Q: The site on this target, a WYL domain-containing protein from Actinomycetes, features a tryptophan on a helix lined with nonpolar and charged residues.

The target sequence is MSCVEPTGDPVHRPEGFDLAESWREIADEVDRRRTPLEIQAICVPHGIGLLRMGLGDRLEVGGSTADGRIEVVIRGYNEHTLAGELAGLIEWLEVTGPPGVRDHLASIGNALVERYG

The starting 70-residue minibinder is QSLLYLTKRAMDDKAERVEVNSLDEIEALRTIAKAFVRANAPYYPPQEVENHLEFVDEAFDLLARRFAAQ

Backbone model:
């Protein structure tokens, strides 16, 4: 009697596994878990593109302020690491709170002046 | 561009064009993603490279678990 059923039909083979959807969901989840710090800042409009290139999905763009700047929320690993990432963006970005990242930025600025000034 | 942004774009392109049918194929994608990060490593601070390699491994560990659980 011949075998009439197809071979290679594994018991636990995932059915309908969507690699792109799963990757997107997982990458977003891991990125959020690894970047729990949220800070608030104000960015000049023409700086938004630069921020997006550097920060990617860690950047949330909000509304405009009265002076025409744009409110943003930025995620990071911690205050020290995020301050280091933002130090190069100060021409376009002003951190408004909480104070921890601002204090680290001030320390970086003082150290730079002391070393190179 | 940040290393994180480049890595996520490279994987987004691969994930939309590739269908996986086994854990071996998921591990092959992990290897490719890590090779991409290492190829760009000379252009970034070592700490950023290490953080991103950890991101890749954590993400692929979860992806493999989700694949096996479905």
């Amino acid at each position: 009697m011949s075998c009439v059923e197809p071979t290679g039909d594994p018991v636990h083979r995932p059915e309908g596994f969507d690699l792109a959807e799963s990757w997107r969901e997982i990458a977003d989840e891991v990125d959020r878990r690894r970047t729990p710090l949220e800070i608030q800042a104000i960015c000049v409009p023409h700086g938004i593109g630069l921020l997006r290139m550097g920060l990617g999905d860690r950047l949330e763009v909000g509304g405009s302020t009265a002076d025409g700047r744009i409110e943003v929320v930025i995620r990071g690993y911690n205050e020290h690491t995020l301050a280091g990432e933002l130090a190069g963006l100060i021409e376009w970005l002003e951190v408004t709170g909480p104070p921890g990242v601002r204090d680290h930025l001030a320390s970086i600025g003082n150290a730079l002046v002391e070393r190179y000034g | 561009q940040s290393l994180l942004y480049l890595t996520k774009r490279a994987m987004d392109d691969k994930a939309e064009r590739v269908e996986v049918n086994s854990l071996d194929e998921i591990e092959a994608l992990r290897t490719i993603a890590k090779a991409f990060v290492r190829a760009n490593a000379p252009y970034y601070p070592p700490q950023e490279v290490e953080n991103h390699l950890e991101f890749v491994d954590e993400a692929f560990d979860l992806l493999a678990r989700r694949f096996a659980a479905q």

How do they meet?

A: The binder's first and third helices lie against that helix, around target W23. All structures and binding effects here are model predictions, not experimental findings. Mutations always refer to the binder.

Q: The first step is E54K with F60L. E54 forms a salt bridge with target R34, and F60 touches W23. Is the variant worth synthesizing for tighter binding?

A: No, it is predicted to bind worse. L60 still reaches target W23, while K54 merely rests against R34. Replacing attraction with like charges may be the cost.

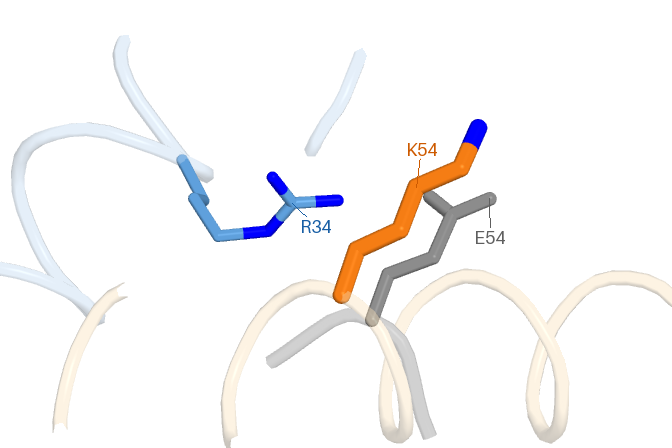
E54K beside target R34, with the old side chain gray, the new one orange and target residues blue. These views use one predicted model apiece and draw its polar contacts as dashes; the text goes by what most predictions agree on, which may be fewer bonds.

Q: Tell me whether A59T, R66K and F67L affect binding. A59 touches target W23, R66 lies on F17 and I26 and pairs with E25, and F67 meets F17.

A: They don't appear to in the prediction, so the starting design stays. Those contacts survive, T59 adds target I26 and A27, and K66 hydrogen-bonds to S22. Binder E16 also pairs with target R24. The substitutions are probably conservative enough to fit.

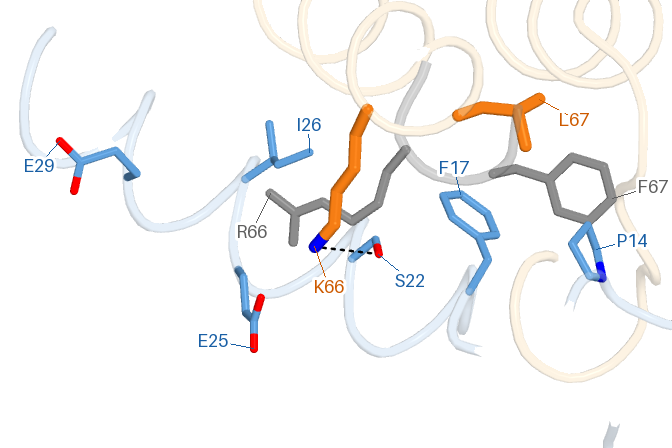
R66K and F67L near target F17, S22, E25 and I26.

Q: Y5 grazes target M53, while E58 touches V30 and bridges to R33 and R34. Does Y5F with E58W bind less well?

A: Yes, far less well, the model predicts, and it gives no reliable pose. Tryptophan cannot neutralize two arginines, a plausible cause.

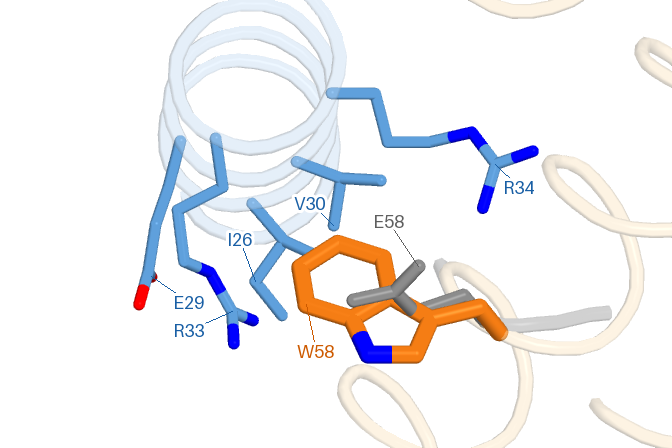
E58W, overlaid on the earlier pose, near target V30, R33 and R34.

Q: Is Q1L with A59L worth making? Q1 rests on target M53, and A59 on W23.

A: No, predicted binding is much worse, with no dependable placement. Threonine fits at 59, but the larger leucine may crowd the target helix.

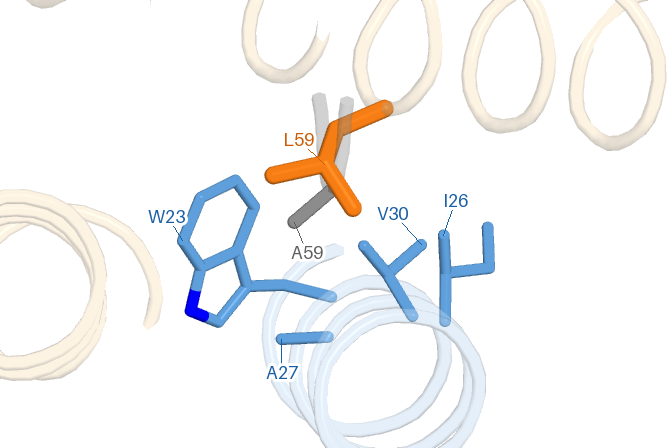
A59L among target W23, I26, A27 and V30.

Q: What about E54K, F55I and E58Y? Both glutamates pair with target R34, E58 also with R33, and F55 covers A27, V30, D31 and R34.

A: Binding seems to weaken sharply, and the model cannot settle on a pose. Losing both acids and a broad ring probably strips this patch of its partners.

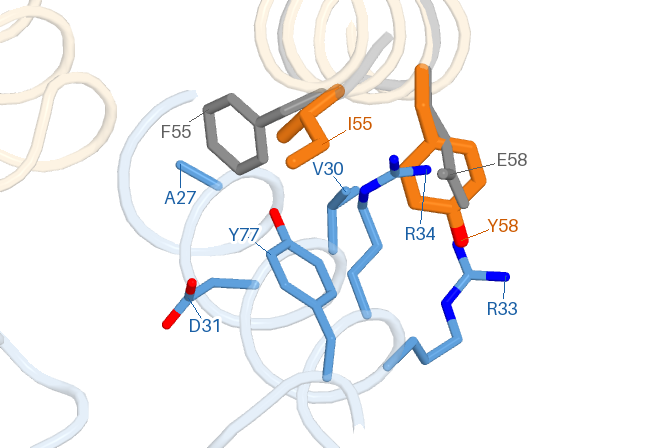
F55I and E58Y, overlaid on the earlier pose, near target V30, R33 and R34.

Q: L4 brushes target D31 and R58, F60 touches W23, and L63 nestles among F17, L19, S22, W23 and I26. Do L4F, F60R and L63Q weaken binding?

A: Yes, greatly, as predicted, leaving no credible pose. Polar side chains at 60 and 63 would be costly to bury in this greasy patch.

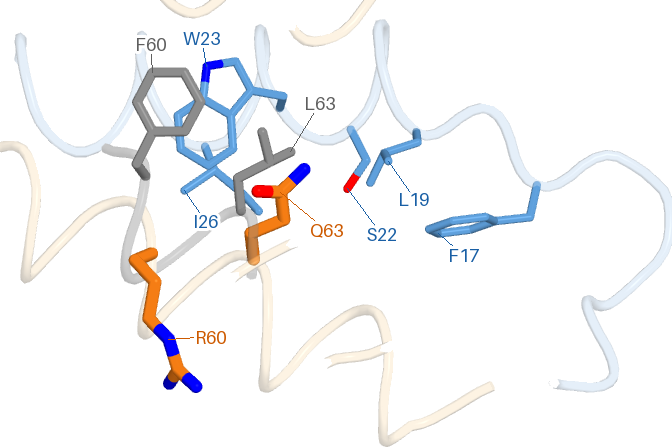
L63Q and F60R by target F17, L19, W23 and I26.

Q: A15 touches target L19 and A20, and N51 touches Y77. Is A15M with N51R worth synthesizing?

A: Likely yes: predicted binding improves, and this becomes the current lead. M15 adds target W23, and R51 adds T81. Both longer side chains may fill unused space, though their shares are unknown.

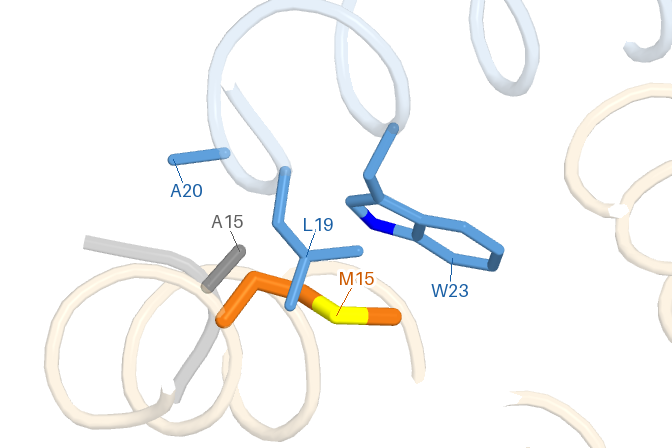
A15M beside target L19, A20 and W23.

Q: Tell me whether M11L, M15V and E58G matter. Both methionines touch target W23, and E58 pairs with R33 and R34.

A: They seem to: computed binding drops steeply, and the pose is uncertain. Shorter side chains may uncover the tryptophan, while glycine removes the charge and can loosen a helix.

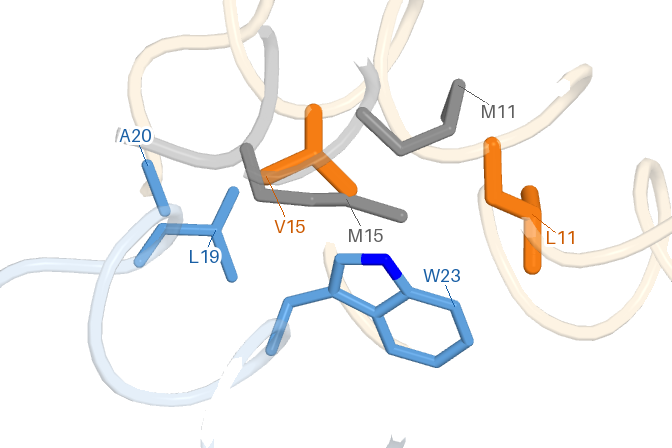
M15V and M11L near target L19, A20 and W23.

Q: F55 spans target A27, V30, D31 and R34, and F67 touches F17. Does F55L with F67Y bind less well than the current lead?

A: Yes, far less well by prediction. The binder shifts: its L4 and K8 gain contacts, but its V20 leaves target F17. Y67 keeps its partner, whereas L55 holds only target V30 and R34, suggesting that the ring's breadth matters.

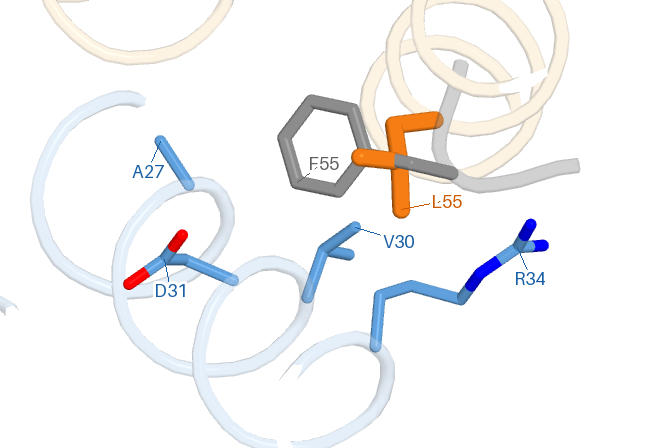
F55L facing target A27, V30, D31 and R34.

Q: Should I make K8H with E58R? K8 pairs with target D57, and E58 with R33 and R34.

A: No, expected binding is much poorer, with no trustworthy pose. Histidine is mostly neutral, and the new arginine would probably repel the target's two.

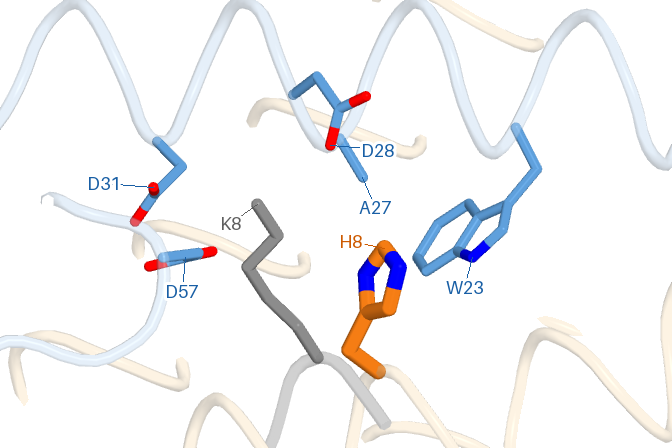
K8H near target D28, D31 and D57.

Q: Do R51K and F55Q change binding? R51 lies on target Y77 and T81, and F55 on the stretch from A27 to R34.

A: They appear to weaken it greatly in the model. K51 finds no lasting contact, and Q55, like leucine, keeps only target V30 and R34. Both may lack the flat surface their predecessors offer.

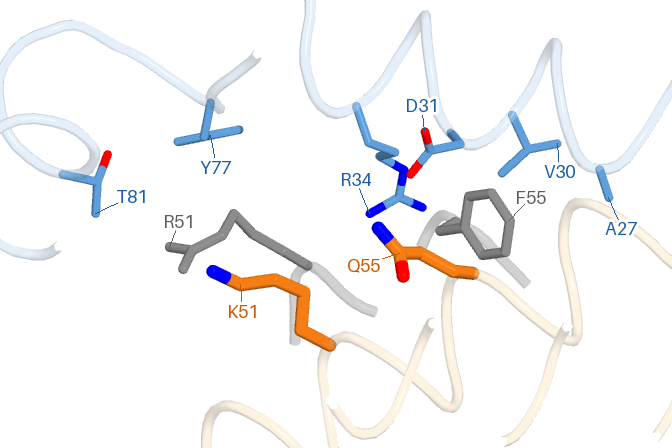
F55Q and R51K near target V30, R34, Y77 and T81.

Q: Does R51Q with E58K bind less well? Again R51 starts on target Y77 and T81, and E58 by the two arginines.

A: Yes, the predicted loss is large, and no clear pose emerges. Another charge reversal beside target R33 and R34 is a likely contributor.

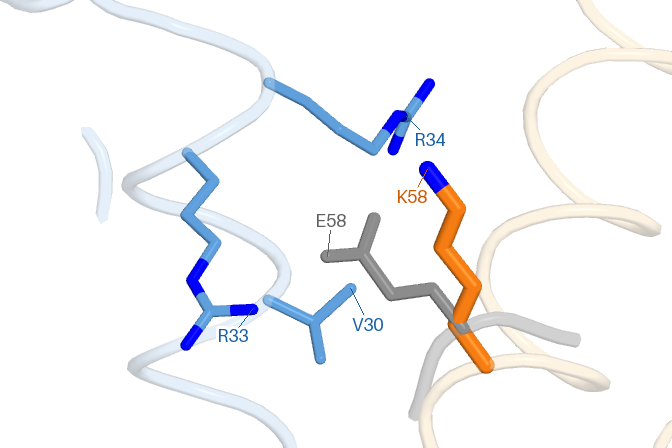
E58K beside target V30, R33 and R34.

Q: S2 barely reaches target G54, and E16 pairs with R24. Is S2D with E16K worth synthesizing?

A: Likely yes; it is predicted to bind better and becomes the current lead. D2 pairs with target R58, touches L55 and G56, and makes a backbone hydrogen bond with M53. K16 only grazes target A20. Binder L4, Y5 and K8 gain contacts, while D12 loses its hydrogen bond to target W23. Anchoring the binder's N-terminus plausibly outweighs the losses.

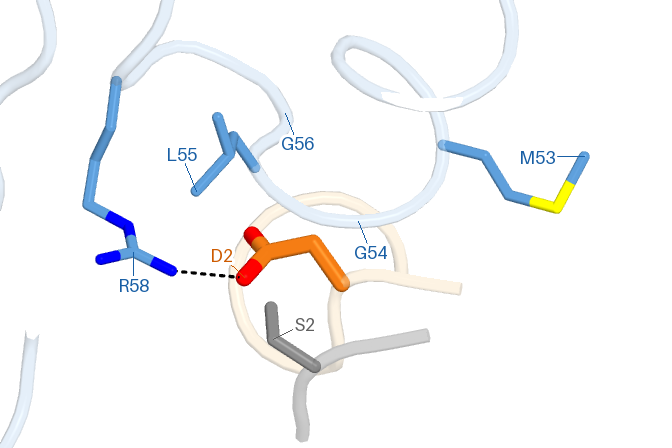
S2D by target M53, L55, G56 and R58.

Q: Tell me whether K8Q and M15W affect binding. K8 now bridges to target D28, D31 and D57, touches A27 and hydrogen-bonds to W23 through backbone. M15 covers target L19, A20 and W23.

A: They seem to: modelled binding weakens. W15 keeps the same partners, but Q8 only skims target W23 and A27, and binder D2 and Y5 lose contacts. A neutral side chain probably cannot hold the three aspartates.

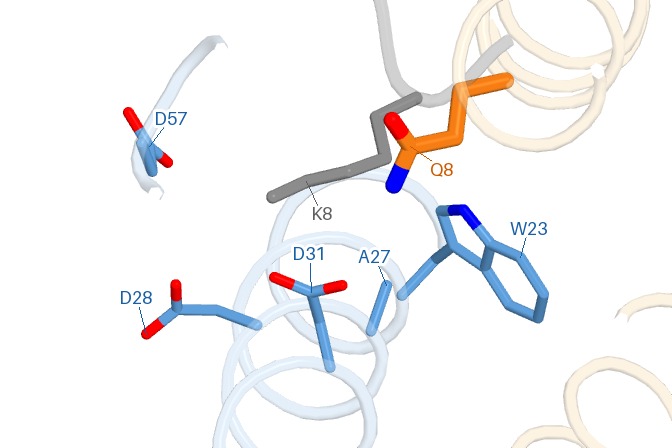
K8Q among target W23, D28, D31 and D57.

Q: L4 touches target D31, E19 has no regular partner, and L62 touches I26. Does the L4V, E19T and L62A variant bind less well?

A: No, it is predicted to bind better, and it becomes the current lead. V4 and A62 keep those contacts, and T19 still has none. Binder R51 gains a backbone hydrogen bond to target R34, and binder E48 no longer sits near target E85, a like charge. Smaller side chains may allow better seating, but the local contacts don't explain the gain.

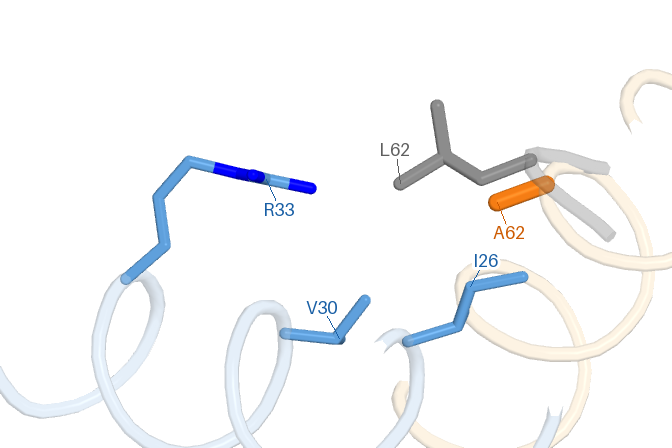
L62A near target I26, V30 and R33.

Q: Is the D2F, E58Q and L63F variant worth making? D2 pairs with target R58, E58 with R33 and R34, and L63 sits between F17 and W23.

A: No, computed binding is far worse, and the pose is unresolved. Both acids disappear, and phenylalanine may overfill the leucine's niche.

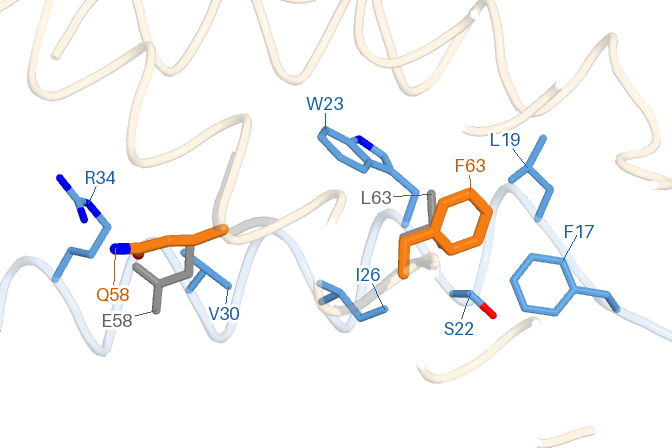
L63F and E58Q, overlaid on the earlier pose, near target F17, W23, V30 and R34.

Q: Do Y5M, E54D and A59H affect binding? Y5 rests on target G56 and D57, E54 pairs with R34, and A59 touches W23.

A: They seem to weaken predicted binding severely, with no convincing pose. Histidine, like leucine, may be too large at 59, though the other mutations could contribute.

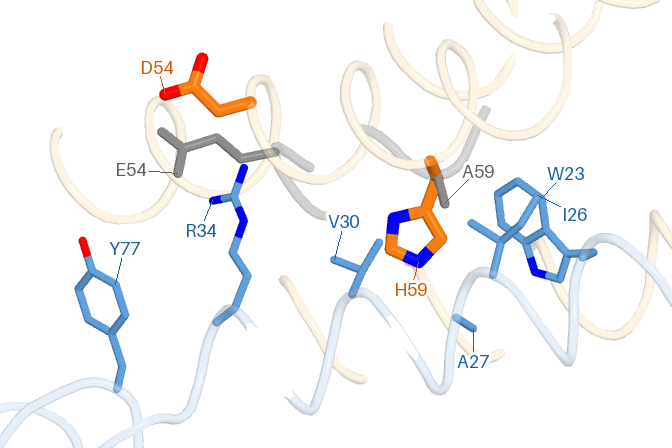
A59H and E54D near target W23, A27, V30 and R34.

Q: Which design is best overall?

A: The one carrying S2D, L4V, A15M, E16K, E19T, N51R and L62A. It has a confidently modelled interface and is predicted to bind far better than the start.

Its sequence is QDLVYLTKRAMDDKMKRVTVNSLDEIEALRTIAKAFVRANAPYYPPQEVERHLEFVDEAFDALARRFAAQ

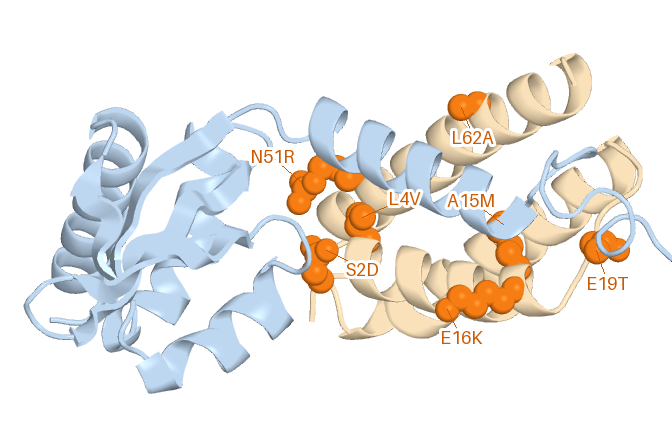
The final complex, with the target pale blue, the binder pale orange and mutated side chains as orange spheres.

Q: What does this target want from a binder?

A: Every step combines mutations, so individual roles are inferred. The predictions favor nonpolar cover for target F17, L19, W23 and I26, from binder M11, M15, F60 and L63, with a small residue at 59. They favor phenylalanine at 55 across target A27 to R34, and arginine at 51 against target Y77.

They also favor matched charges: binder E54 and E58 for the target's R33 and R34 pair, K8 for the target's three aspartates, and D2 for target R58. They disfavor losing or reversing those charges, adding bulk at 59, and burying polar groups at 55, 60 or 63.